Side-chain variants of a nanobody against Bacillus subtilis NarJ

The target was the probable nitrate reductase molybdenum cofactor assembly chaperone NarJ from Bacillus subtilis.

Target sequence: MNTTDRQITFSALSCLLSYPDEEWRAELPDWKALIQEIGNRQIREKLLHFFETSASYSPEALIEHYVYTFDFGKKTNMYVTYFNSGEQRERGIELLHLKNTYEQSGFLPTEKELPDYLPLMLEFAAAAEIEAARSVFEKYLSNVRELASRLEKNDSIYAELLHVLLAALENIGVRESVEGAVQA

Starting nanobody, numbered sequentially along the chain: EVQLVESGGGLVQPGRSLTLSCAASGSTVSAYIMGWYRQAPGKQRELVAAIFRGLVYYADSVKGRFTISRDNAKNSIYLQMNSLRPEDTALYYCARYDPRDDEYAYWGQGTQVTVSS

Predicted structure:
Amino acid sequence: MNTTDRQITFSALSCLLSYPDEEWRAELPDWKALIQEIGNRQIREKLLHFFETSASYSPEALIEHYVYTFDFGKKTNMYVTYFNSGEQRERGIELLHLKNTYEQSGFLPTEKELPDYLPLMLEFAAAAEIEAARSVFEKYLSNVRELASRLEKNDSIYAELLHVLLAALENIGVRESVEGAVQA
Amino acid sequence: EVQLVESGGGLVQPGRSLTLSCAASGSTVSAYIMGWYRQAPGKQRELVAAIFRGLVYYADSVKGRFTISRDNAKNSIYLQMNSLRPEDTALYYCARYDPRDDEYAYWGQGTQVTVSS
Repeated sequence: MNTTDRQITFSALSCLLSYPDEEWRAELPDWKALIQEIGNRQIREKLLHFFETSASYSPEALIEHYVYTFDFGKKTNMYVTYFNSGEQRERGIELLHLKNTYEQSGFLPTEKELPDYLPLMLEFAAAAEIEAARSVFEKYLSNVRELASRLEKNDSIYAELLHVLLAALENIGVRESVEGAVQA
Repeated sequence: EVQLVESGGGLVQPGRSLTLSCAASGSTVSAYIMGWYRQAPGKQRELVAAIFRGLVYYADSVKGRFTISRDNAKNSIYLQMNSLRPEDTALYYCARYDPRDDEYAYWGQGTQVTVSS
């Protein structure tokens, strides 16, 4: 996957996985245009298909689906370290590590979201050097796979976006770290 | 048509502050990664700060001194520049980021910042 495809793919995923308010809908035409520039045919076609699927929902129905999926589904929320450990202190260490990873590349999260918020991690992976983009996801590849599996089981339209994410992570060479695999 | 108009540059003494503004039309600033670039005489243009949806970026040379912000209601971004140094002297550009190549980003005309005694 070249740099352009990575930047567009991860930026589009970040936006499309965000709360589907009026601002989100206003941005869709720009995202459709950028997605057309993706060279990887499979990724491009799946992202464009999401637009068709989401358009079959009224704005209110899409918001309801998002809230039901990510706010009420404890096993399907957007905070990727949520599933890693049973202890809040251990999660606090992971959150600090993610924040430091962003800062080492010159990025600062806004104070509105925790560092493990998936759309935030995706923004970072789009903007940072490829090695930093790999490192932010290496520990959490199993979390992303689990989220994708649960979204599929629930027949969520967002499952398709997680499959694109998994394909993109594979294409940039993300592999599950030994540390991320030990606690299962 | 996308237009970006910078303002707020000027001549200031070292250690002082300036606020740069960039007003956009024809494009929603919240939909795009927006940035401040600068070009000193004889040097290449460099990214100084950028604002994303949930992240901000700062070059090492300005981290801790400069703050980028966005006002969606005014369709504008800002660069607060504190503790200015002679090395910050440059023409400052507002730009809309193009993930394909910075050379394809929409640019403003620039606003001059000069820091000297």

All structures and shifts in binding described here came from computation, and none was checked by experiment.

The first candidate was G54M/R100Q. In the binder's CDR2, G54 made backbone hydrogen bonds to target T110 and E123, while R100 in CDR3 lay against target E37. The pair was predicted to bind more tightly and became the parent sequence. M54 kept those bonds and reached target Y117, P119 and L120, and Q100 stayed on E37. The added nonpolar contact may have helped, though neither mutation was tested alone.

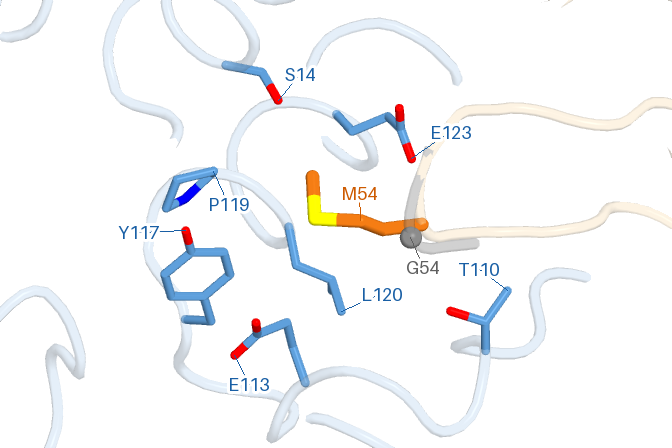
G54M, with the old side chain gray, the new one orange and target residues blue, including T110, Y117, P119, L120 and E123. Throughout, dashed lines are the polar contacts of just the one model drawn; only those that persist from model to model count as bonds in the text.

Y32S/M54N replaced that methionine and a CDR1 tyrosine that only grazed target D30 and L34. Predicted binding was essentially unchanged, and the parent sequence stayed. S32 had no lasting partner, while N54 kept much of the methionine's packing and added a hydrogen bond to target E123. Position 54 apparently could accommodate a polar side chain too.

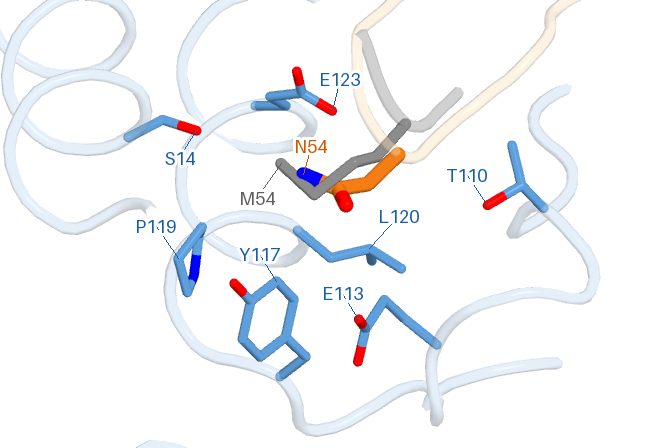
M54N among target T110, Y117, L120 and E123.

A31L/M54S/Q100R changed an alanine that skimmed target E27, D30 and W31, shortened M54 beside target L120, and restored the arginine facing E37. It came out ahead in the prediction and was carried forward. L31 settled against all three of the alanine's neighbors, S54 traded the methionine's packing for a side-chain hydrogen bond to target E123, and R100 formed a salt bridge with E37. Binder R53 also paired with target E27. Better filling beside the tryptophan and better pairing with acidic residues could both have contributed.

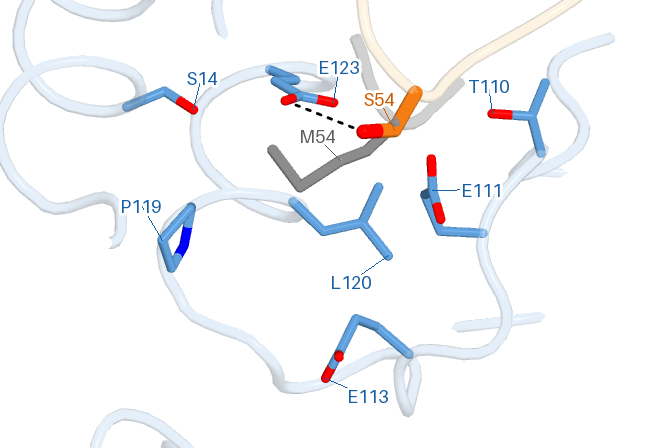
M54S near target T110, L120 and E123.

D101F altered a CDR3 aspartate with no persistent target contact. The predicted effect was positive, so F101 joined the parent sequence. The ring only brushed target T4, too little to explain the gain. Elsewhere, binder Y32 and Y58 gained contact with target L34 and L108, respectively, while Y97 lost its hydrogen bond to target Q7. A shift in the loop, or one less negative charge near an acidic surface, might have been responsible.

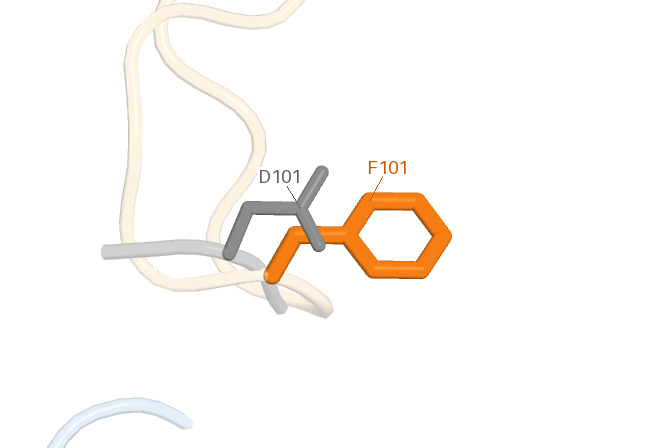
D101F, with no target residue near enough to show.

R53L exchanged the CDR2 arginine that formed a salt bridge with target E27 and rested on E123. This candidate was predicted to bind far more weakly and was dropped. Leucine touched target S11 and E123 but could not pair with E27, and a new hydrogen bond from binder N72 to E27 evidently did not compensate. A positive charge between the two glutamates seemed important.

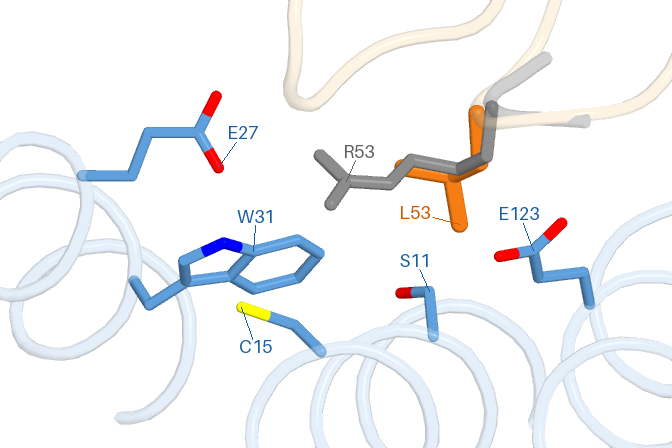
R53L beside target S11, E27 and E123.

In L31A/Y57S/Y104S, the residues replaced were the leucine on target E27, D30 and W31, a tyrosine on target G106 and F107, and another tyrosine without a stable partner. The candidate fell far behind in the prediction, leaving the parent sequence in place. A31 retained only W31, S57 scarcely reached G106, and S104 remained unengaged. Lost packing was a plausible cause, but the cost could not be assigned to one mutation.

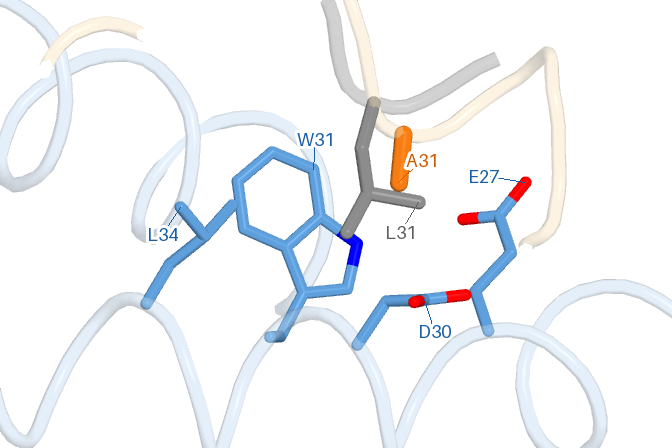
L31A facing target E27, D30, W31 and L34.

R100G/D102E changed two CDR3 residues that touched target E37 and T3, respectively. It was about level by the score and was not adopted. G100 gave up E37, while the longer E102 kept T3 and hydrogen-bonded to target T4. Either the new bonds offset the loss, or this edge of the interface mattered little.

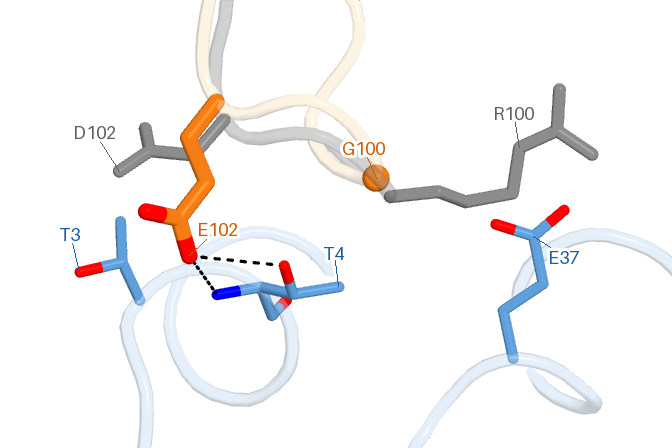
D102E and R100G with target T3, T4 and E37.

L31K/R53K/L55Y replaced the leucine beside target W31, the arginine paired with target E27, and a leucine nestled among target F107, P109, L120, E123 and F124. The predicted effect was strongly negative, and the candidate was set aside. The model could not place it reliably, so no new contacts could be read. Tyrosine may have been too large and polar for the mostly hydrophobic pocket, though either lysine could also have hurt.

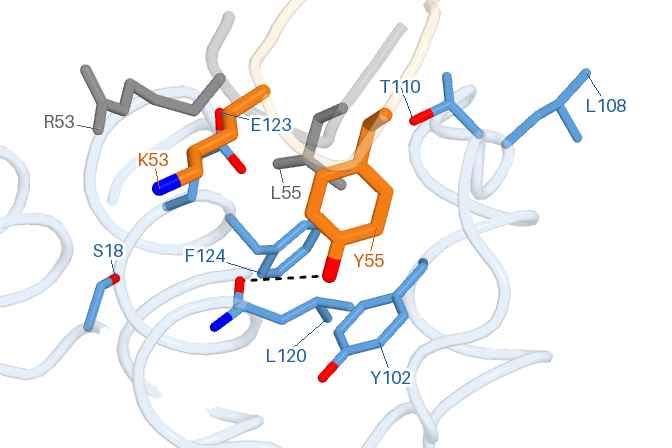
L55Y and R53K with target residues including L108, L120, E123 and F124.

Y57L changed only the tyrosine lying over target G106 and F107. It was inferior by the score, so the tyrosine stayed. Leucine touched the same two residues, but binder Y58, P99 and R100 lost their packing against target L108, I8 and E37, respectively. The cost may therefore have come indirectly, through a small change in how the nanobody sat.

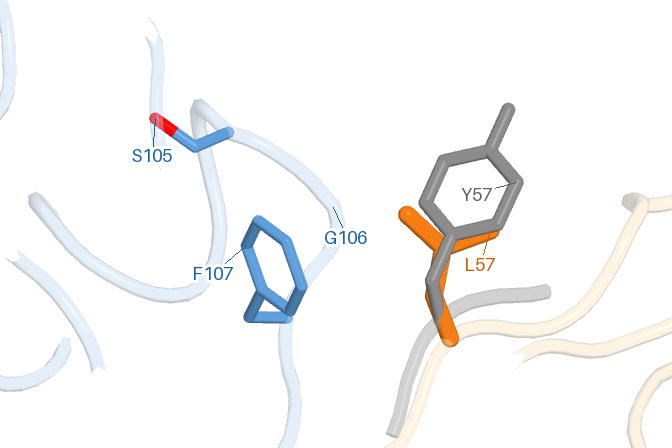
Y57L over target S105, G106 and F107.

V56T/Y57D varied that tyrosine again, along with a valine that packed against target L108 and shared a backbone hydrogen bond with it. The prediction showed no appreciable change, and the parent sequence was retained. T56 kept the backbone bond and exchanged packing for another hydrogen bond to L108, while D57 still touched target F107. An aromatic ring at 57 thus seemed dispensable, at least alongside T56.

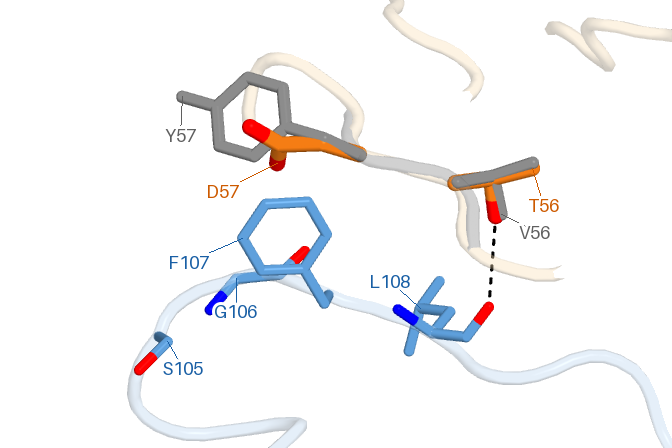
V56T and Y57D along target G106, F107 and L108.

S54G/V56T combined the same valine mutation with removal of the serine hydroxyl bonded to target E123. Weaker binding was predicted, and neither mutation was kept. G54 made backbone bonds to target T110 and E123 but lacked the side-chain bond, and binder L55 lost contact with target P109. T56 again bonded to target L108. Since threonine had been tolerated before, losing the serine was the likelier cause, although neither candidate isolated V56T.

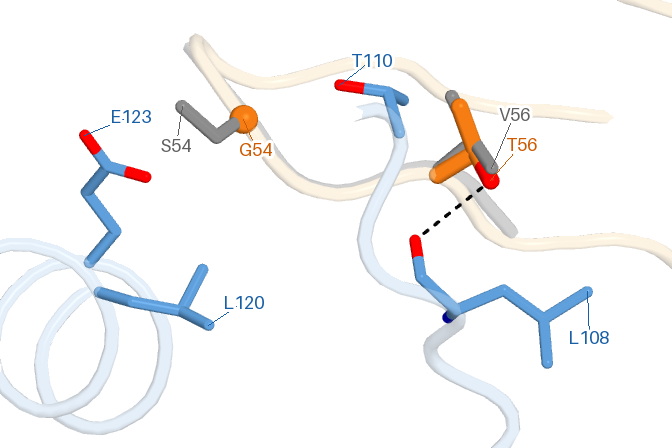
S54G and V56T near target L108, T110, L120 and E123.

T28R replaced a CDR1 threonine that hydrogen-bonded to target D30. It came out slightly ahead in the prediction and became the parent sequence. Arginine made a salt bridge with D30, bonded to the backbone of target A26 and lay along A26, E27 and D30. Binder Y97 also regained its bond to target Q7. The charge suited this acidic helix, and the gain was perhaps small because threonine had already engaged D30.

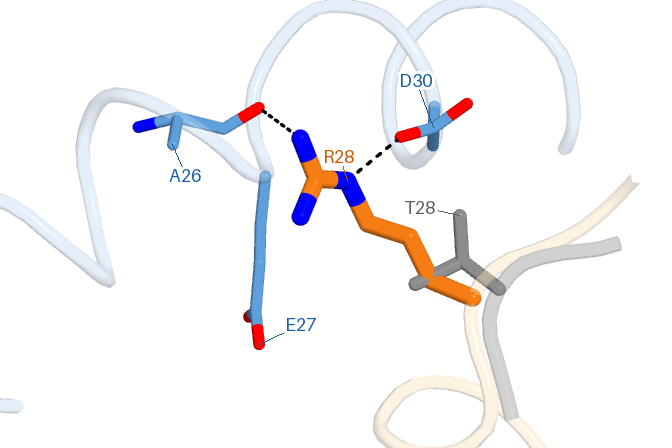
T28R against target A26, E27 and D30.

R53H returned to the arginine between target E27 and E123. By the score it was far inferior, and arginine was retained. Histidine kept contact with E123 but lost the salt bridge, and binder R28 lost its packing along the helix. Shorter and mostly uncharged at neutral pH, histidine probably shared leucine's inability to satisfy E27.

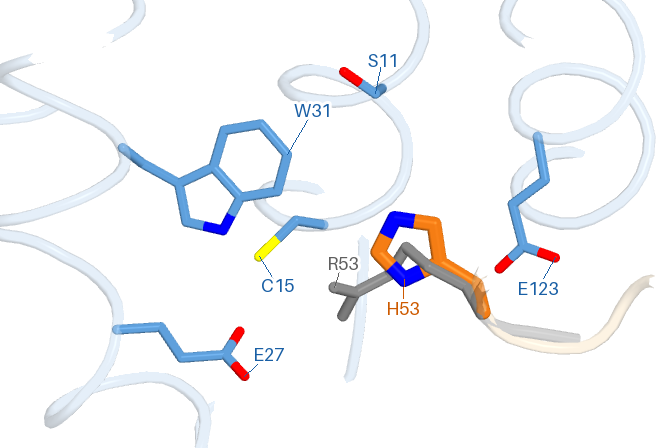
R53H near target E27, W31 and E123.

Y97H/R100N altered the tyrosine that bonded to and packed against target Q7, and the arginine on target E37. The predicted effect was roughly neutral, so the parent sequence stood. H97 preserved the bond to Q7, while N100 left E37 and made a backbone hydrogen bond to target T4. The E37 contact again appeared replaceable.

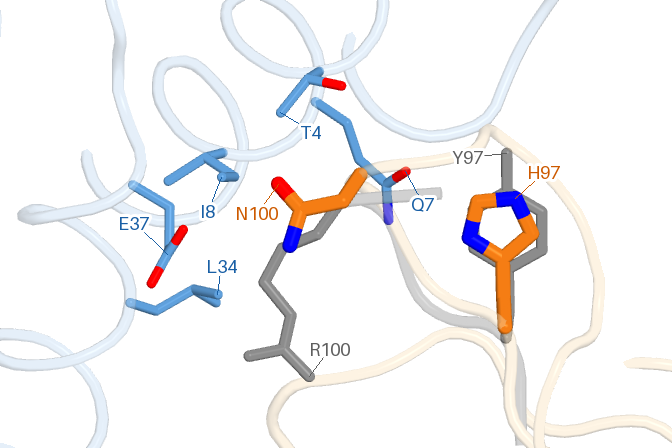
R100N and Y97H with target T4, Q7 and E37.

The best design overall was the T28R candidate, which differed from the start by T28R/A31L/G54S/D101F. It was predicted to bind far more tightly than the start, with a confidently modelled interface.

Final sequence: EVQLVESGGGLVQPGRSLTLSCAASGSRVSLYIMGWYRQAPGKQRELVAAIFRSLVYYADSVKGRFTISRDNAKNSIYLQMNSLRPEDTALYYCARYDPRFDEYAYWGQGTQVTVSS

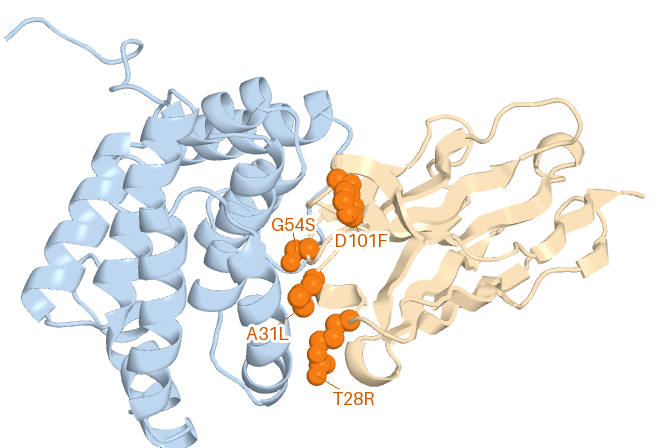
The final complex, with the target pale blue, the binder pale orange and side chains that differ from the start as orange spheres.

Taken together, the predictions favored a binder anchored by CDR2, with arginine at 53 pairing with target E27 and the backbone at 54 and 56 bonding to target T110 and L108. Position 54 appeared to benefit from a side chain that engaged target E123, such as serine. Leucine at 55 fitted the pocket around target F107, L120 and F124, though it was never varied alone. In CDR1, the predictions favored leucine at 31 against target W31 and, modestly, arginine at 28 against target D30. In CDR3 they preferred phenylalanine to aspartate at 101 and tolerated changes at 97, 100 and 102. They argued most clearly against an uncharged residue at 53, and also against leucine at 57, trimming 31, 57 and 104 together, and combining lysines at 31 and 53 with tyrosine at 55.